# Designing a minibinder against Maturase K

The target is Maturase K from Rotaria, possibly a single domain of it.

Target sequence: MDERSFEHEFFLRIAQSFPLMEKLKVVNETPQKNKLCSESKHDNRDLSIIKYPHLNDLILYEVHDDYIEQFLVDTKMCVSNHVNLSIEYEPLRRVTHNFTRNVTRSSCTKLNSLYLNGKRRASKLVKTYFPHTKIL

Starting binder: MRRRYIVEIEFRIGGRDPEIELEGLRFEIELSEEEARRARRLSERVEREPGSSVLEEALEILEAFGYDMSPLRPQIERSPDLEIEAFRFKERE

Predicted structure:
Amino acid sequence: MDERSFEHEFFLRIAQSFPLMEKLKVVNETPQKNKLCSESKHDNRDLSIIKYPHLNDLILYEVHDDYIEQFLVDTKMCVSNHVNLSIEYEPLRRVTHNFTRNVTRSSCTKLNSLYLNGKRRASKLVKTYFPHTKIL
Amino acid sequence: MRRRYIVEIEFRIGGRDPEIELEGLRFEIELSEEEARRARRLSERVEREPGSSVLEEALEILEAFGYDMSPLRPQIERSPDLEIEAFRFKERE
Repeated sequence: MDERSFEHEFFLRIAQSFPLMEKLKVVNETPQKNKLCSESKHDNRDLSIIKYPHLNDLILYEVHDDYIEQFLVDTKMCVSNHVNLSIEYEPLRRVTHNFTRNVTRSSCTKLNSLYLNGKRRASKLVKTYFPHTKIL
Repeated sequence: MRRRYIVEIEFRIGGRDPEIELEGLRFEIELSEEEARRARRLSERVEREPGSSVLEEALEILEAFGYDMSPLRPQIERSPDLEIEAFRFKERE
């Protein structure tokens, strides 16, 4: 209750509590405590992959990079192809490793639309990384 | 006579920073005139007093109207910071 970070389990509880949720906005600059469990292939314990089956709009506003990882890394979250993402450019660039990272690519290729705050024009690299996405 | 309504509910967890805002508990429901009056009174109350003070009443009303709140109840009991921020209610035409 007095913890400031939203961990993976918290987002799983959101999915269970609000299965019909259509819009989710997250504000949290506090790093997650458990960062190691998501990218390891030799993991001793599997994480549940979270699904928000009715989610249309995802807004990540003033978030630590860990929350971008939470939603875009395909071992943590299964992103539907109807999702519209609103996000700041520079944090997205960092988490995707300048739009080359593979574990975030699956989610990024599925997005319906992408609003990039803090960037006036999408580069060719961005358009290649989000090939099916309307970039706003 | 029963009429169709669109119901929208917004929740907030946390408050300032950190914060989760949830929208789109949106559904159509058929209500009698009396049920519609109950829902309208709840909507007006939430506008005056958003937060946790009306959360349990909102849940009871939705269940009485036949909306399945069972996925939400266990998590609500574990999350005392959950607040209802809007309960919107409009006749579908």

Every structure and outcome here is a computer prediction, with no laboratory measurement behind it.

## Trial 1: E21L and E23Y

After E21L and E23Y, predicted affinity is lower. Binder Glu21 and Glu23 lie on the second strand, where their backbones hydrogen-bond to target Lys25, Glu22 and Lys23. With leucine and tyrosine, the binder shifts and those bonds disappear, which plausibly explains the decline.

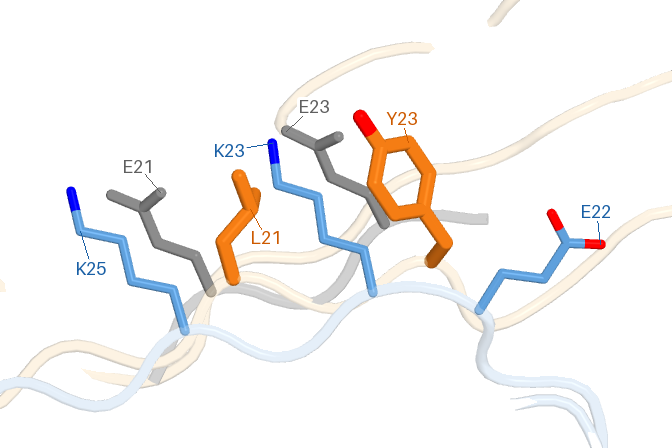
E21L and E23Y beside target Glu22, Lys23 and Lys25, with old side chains gray, new ones orange and target residues blue. Only one of the repeated predictions is pictured each time, with dashes for its possible hydrogen bonds; the text follows the consensus of the predictions, so the two can differ.

## Trial 2: E23Y and L25A

The model suggests that E23Y with L25A leaves affinity lower than before. The binder docks differently: its Tyr23 rests against target Lys25, and its Ala25 reaches target Phe18 and Met21. These gains apparently cannot offset the backbone bonds lost at position 23.

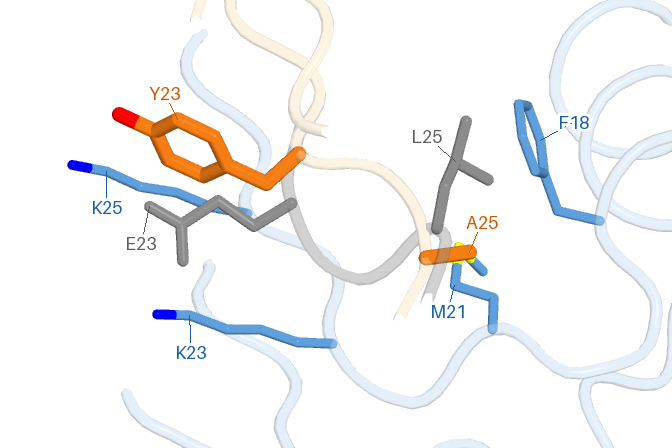
E23Y and L25A near target Phe18, Met21, Lys23 and Lys25, with the old binder overlaid on the new pose.

## Trial 3: E21Y, G24Y and R78D

Against the best design so far, the E21Y, G24Y and R78D variant is predicted to bind worse. Binder Tyr21 gives up the backbone bond to target Lys25 and meets target Phe6, Phe10 and Val26, while binder Tyr24 pairs with target Lys23. R78D removes a like charge near target Arg13, but the displaced strand pairing may cost more.

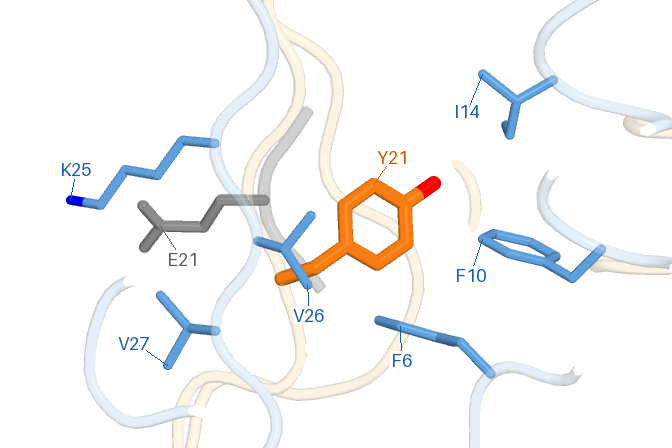
E21Y among target Phe6, Phe10, Lys25 and Val26, with the old binder overlaid on the new pose.

## Trial 4: I20T and L22V

With I20T and L22V, expected affinity is far lower. Binder Ile20 and Leu22 cover a hydrophobic patch of target Phe6, Phe10, Phe18, Met21, Leu24 and Val26. The variant cannot be placed reliably, perhaps because smaller side chains, one of them polar, fill this patch poorly.

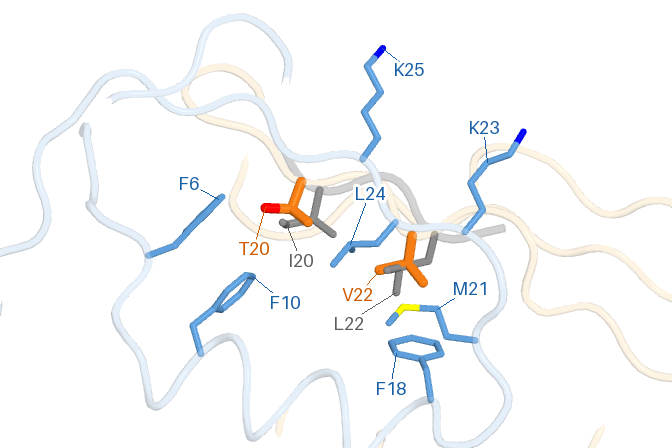
I20T and L22V with target Phe6, Phe10, Phe18, Met21 and Leu24.

## Trial 5: E21Q, P71D and L72T

The model suggests that E21Q, P71D and L72T weaken binding. Binder Gln21 keeps glutamate's contacts with target Lys25. On the binder's third helix, Asp71 makes no lasting contact and Thr72 loses leucine's hold on target Phe18, one possible cause.

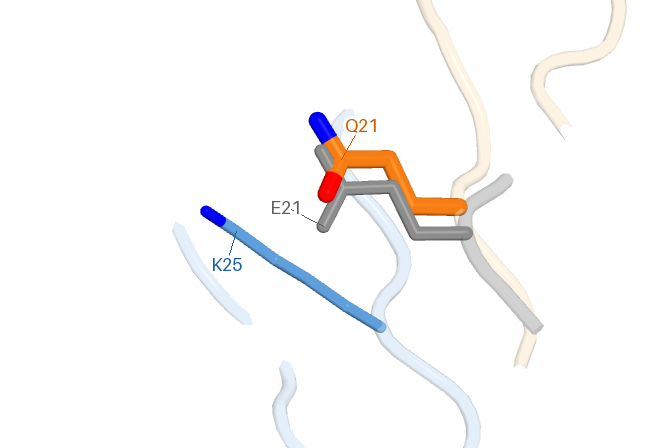
E21Q beside target Lys25.

## Trial 6: P18F and L25F

The P18F and L25F variant is predicted to bind worse. Binder Pro18, in a loop, nestles against target Arg4, Phe6 and Asn28. Phenylalanine retains only Arg4, suggesting it is too bulky. Binder Phe25 reaches target Phe18 and Met21 and new salt bridges form, yet the starting design stays ahead.

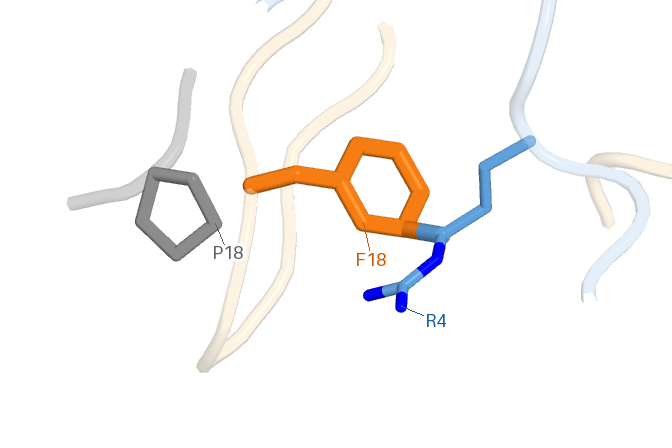
P18F beside target Arg4, with the old binder overlaid on the new pose.

## Trial 7: P18V and R45K

After P18V and R45K, predicted affinity is higher, and both replacements carry forward. Compact binder Val18 preserves proline's contacts with target Arg4, Phe6 and Asn28, while binder position 45 stays off the interface. A shift in the pose may help: binder Arg26 forms a salt bridge with target Glu22, and binder Asp17 no longer crowds the like-charged target Glu29.

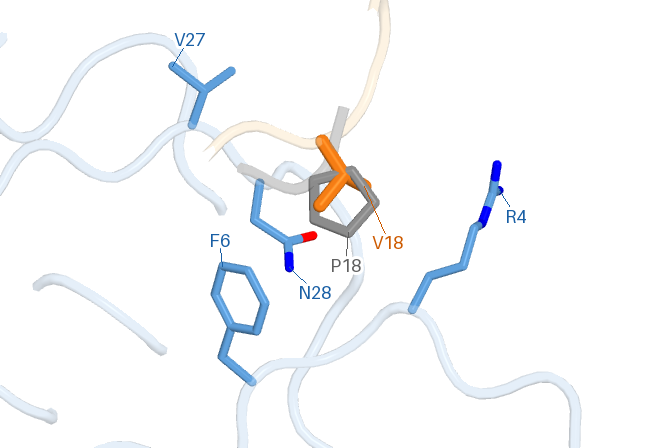
P18V among target Arg4, Phe6, Val27 and Asn28.

## Trial 8: L22I, L25H and P74L

The model suggests that L22I, L25H and P74L raise affinity, making this the best design so far. Binder Ile22 keeps target Phe18 and trades Leu24 for Ile14 and Met21. On the binder's third strand, leucine touched target Phe18 and Met21; His25 adds Pro19 and Leu20 and hydrogen-bonds to the Leu20 backbone, which leucine's side chain cannot do. Binder position 74 makes no lasting contact, so the strand replacements are the likelier contributors.

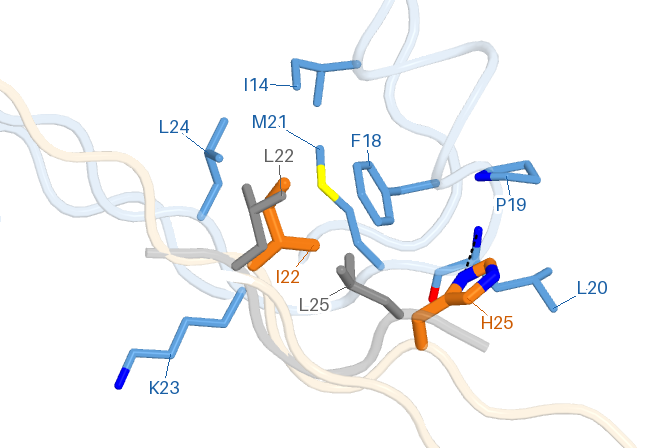
L22I and L25H with target Ile14, Phe18, Pro19, Leu20 and Met21.

## Trial 9: E23D and D81E

Compared with the best design so far, the E23D and D81E variant is predicted to bind far worse. Binder Glu23 now makes both a salt bridge and a backbone bond with target Lys23. Aspartate loses both, probably because it is shorter and less suited to strands. Binder position 81 only grazes target Arg4 either way.

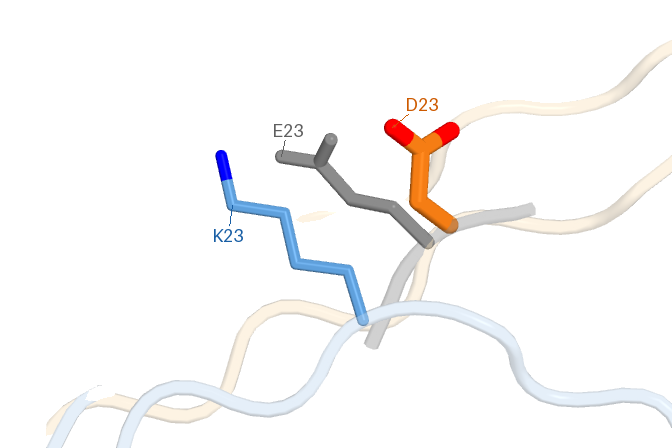
E23D beside target Lys23.

## Trial 10: E23W and Q75W

With E23W and Q75W, computed affinity falls sharply. Binder Trp23 keeps the backbone bonds but, being uncharged, cannot form the salt bridge to target Lys23. Binder Trp75 leans on target Phe6 and Phe10, more contact than glutamine made, without rescuing the design.

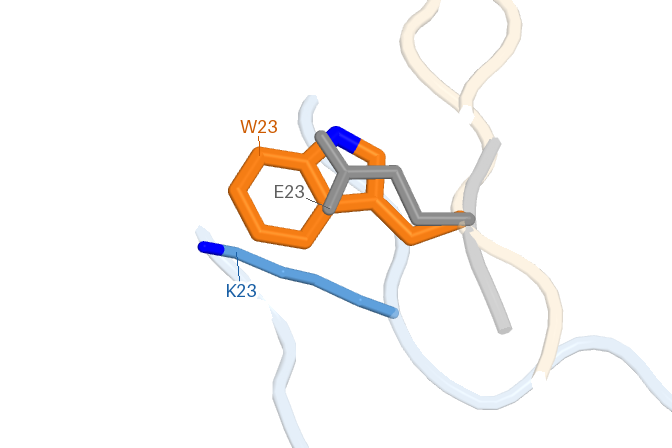
E23W beside target Lys23.

## Trial 11: E19S, E21T and H25R

The model suggests that E19S, E21T and H25R leave affinity far lower. Binder Ser19 and Thr21 keep their backbone bonds but no longer lie against target Val27 and Lys25. Binder Arg25 gains polar links to target Glu22 and His54 while abandoning Phe18, Pro19 and Met21. Lost side-chain packing may be the common problem.

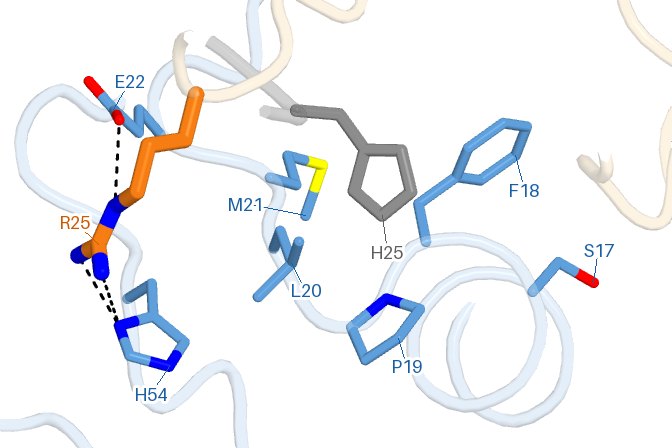
H25R near target Phe18, Leu20, Glu22 and His54.

## Trial 12: R16W and E19V

The R16W and E19V variant is expected to bind far worse. Binder position 16 still only brushes target Arg4, and binder Val19 retains both contacts with target Val27. Binder Val18 and Glu21 lose touch with target Asn28 and Lys25, respectively, but the contacts hardly explain so large a drop.

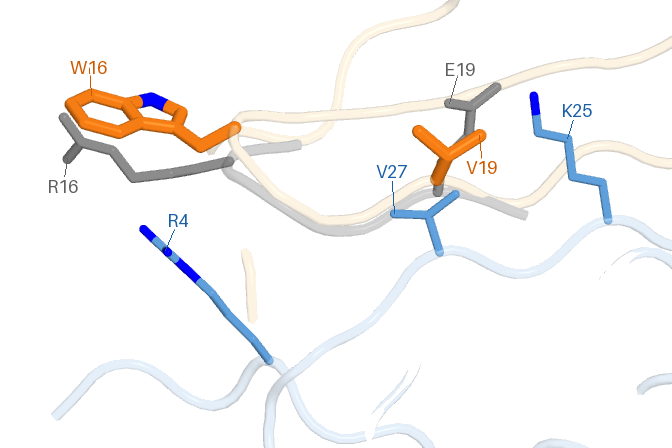
R16W and E19V near target Arg4, Lys25 and Val27.

## Trial 13: D17P and Q75L

After D17P and Q75L, predicted affinity is higher, and both are kept. Binder Gln75 only skimmed target Phe10 and Arg13, whereas leucine settles against the rings of Phe10 and Phe18, a natural hydrophobic match. Binder Pro17, like aspartate, makes little contact. It may stiffen its loop, where binder Arg16 gains a salt bridge to target Glu62.

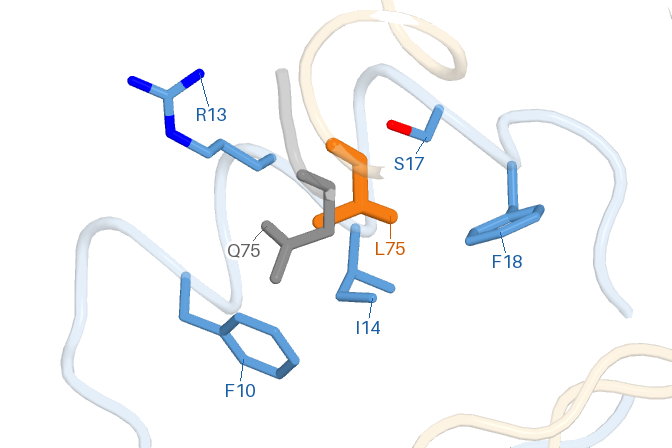
Q75L among target Phe10, Arg13, Ile14 and Phe18.

## Trial 14: R16K and H25L

The model suggests that R16K and H25L greatly reduce affinity. Despite its positive charge, binder Lys16 loses the bridge to target Glu62. Binder Leu25 keeps only target Phe18, giving up Pro19, Leu20 and the hydrogen bond. Either loss could matter.

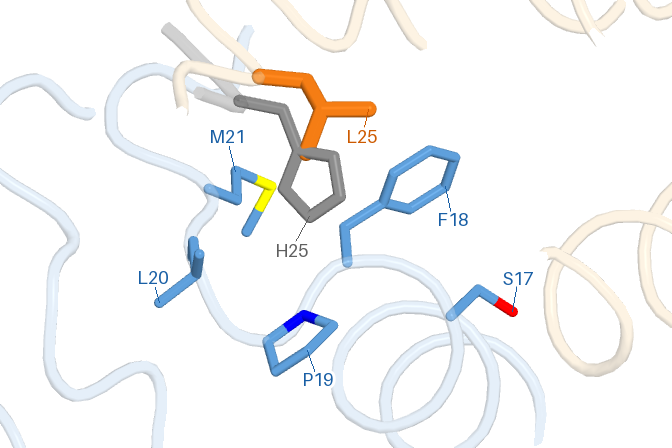
H25L beside target Phe18, Pro19 and Leu20.

## Trial 15: V18E and E23W

The V18E and E23W variant is predicted to bind far worse than the best design so far. Binder Glu18 keeps target Asn28 but leaves Arg4 and Phe6, suggesting that a charge suits this spot poorly. Binder Trp23 again forfeits the salt bridge to target Lys23, and bridges to target Glu62 and Arg4 also vanish.

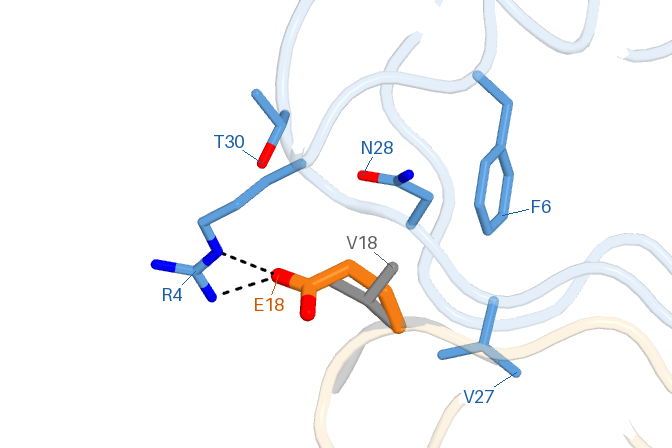
V18E near target Arg4, Phe6 and Asn28.

## Trial 16: I20V, F65I and R78E

After I20V, F65I and R78E, predicted affinity is about the same, so none is kept. The smaller binder Val20 holds target Phe6 and Phe10 but loses Val26. Binder Glu78 turns repulsion from target Arg13 into a salt bridge, and binder position 65 stays off the interface. Gain and loss may cancel.

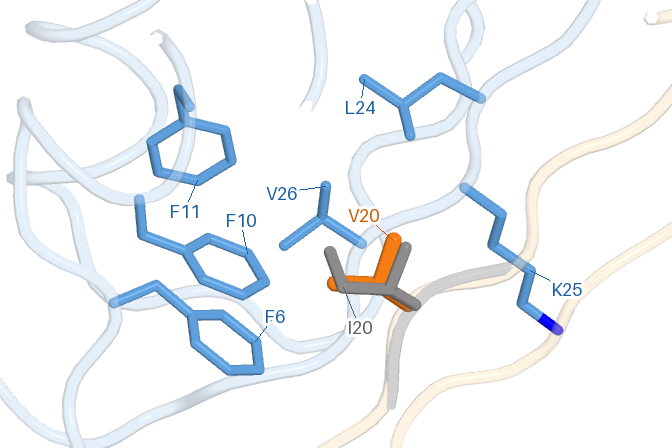
I20V among target Phe6, Phe10 and Val26.

## The final design

The best design overall comes from trial 13 and carries D17P, P18V, L22I, L25H, R45K, P74L and Q75L. It is predicted to bind far better than the starting binder, with a confidently modelled interface.

Final sequence: MRRRYIVEIEFRIGGRPVEIEIEGHRFEIELSEEEARRARRLSEKVEREPGSSVLEEALEILEAFGYDMSPLRLLIERSPDLEIEAFRFKERE

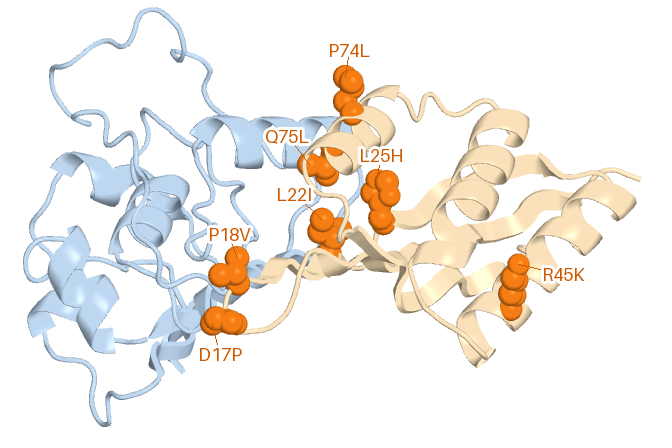
The whole final complex, with the target pale blue, the binder pale orange and side chains that differ from the start as orange spheres.

## What this target wants

Because replacements always came in groups, preferences at single positions are inferences. The predictions favor a binder strand whose positions 19, 21 and 23 pair with the target backbone between Glu22 and Val27. Glutamate suits all three, and at 23 it also bridges to target Lys23.

They also favor aliphatic side chains over the target's aromatic patch: binder Val18 against target Phe6, binder Ile20 against target Phe6 and Phe10, and binder Ile22, Leu72 and Leu75 around target Phe18. At binder position 25, histidine combines packing with a hydrogen bond to target Leu20. Binder Arg16, Arg26 and Asp81 add salt bridges to target Glu62, Glu22 and Arg4, respectively.

The predictions argue against bulk or charge at binder position 18, threonine at 20 or 72, swapping out the strand glutamates or His25, and pursuing new contacts at the expense of the strand pairing.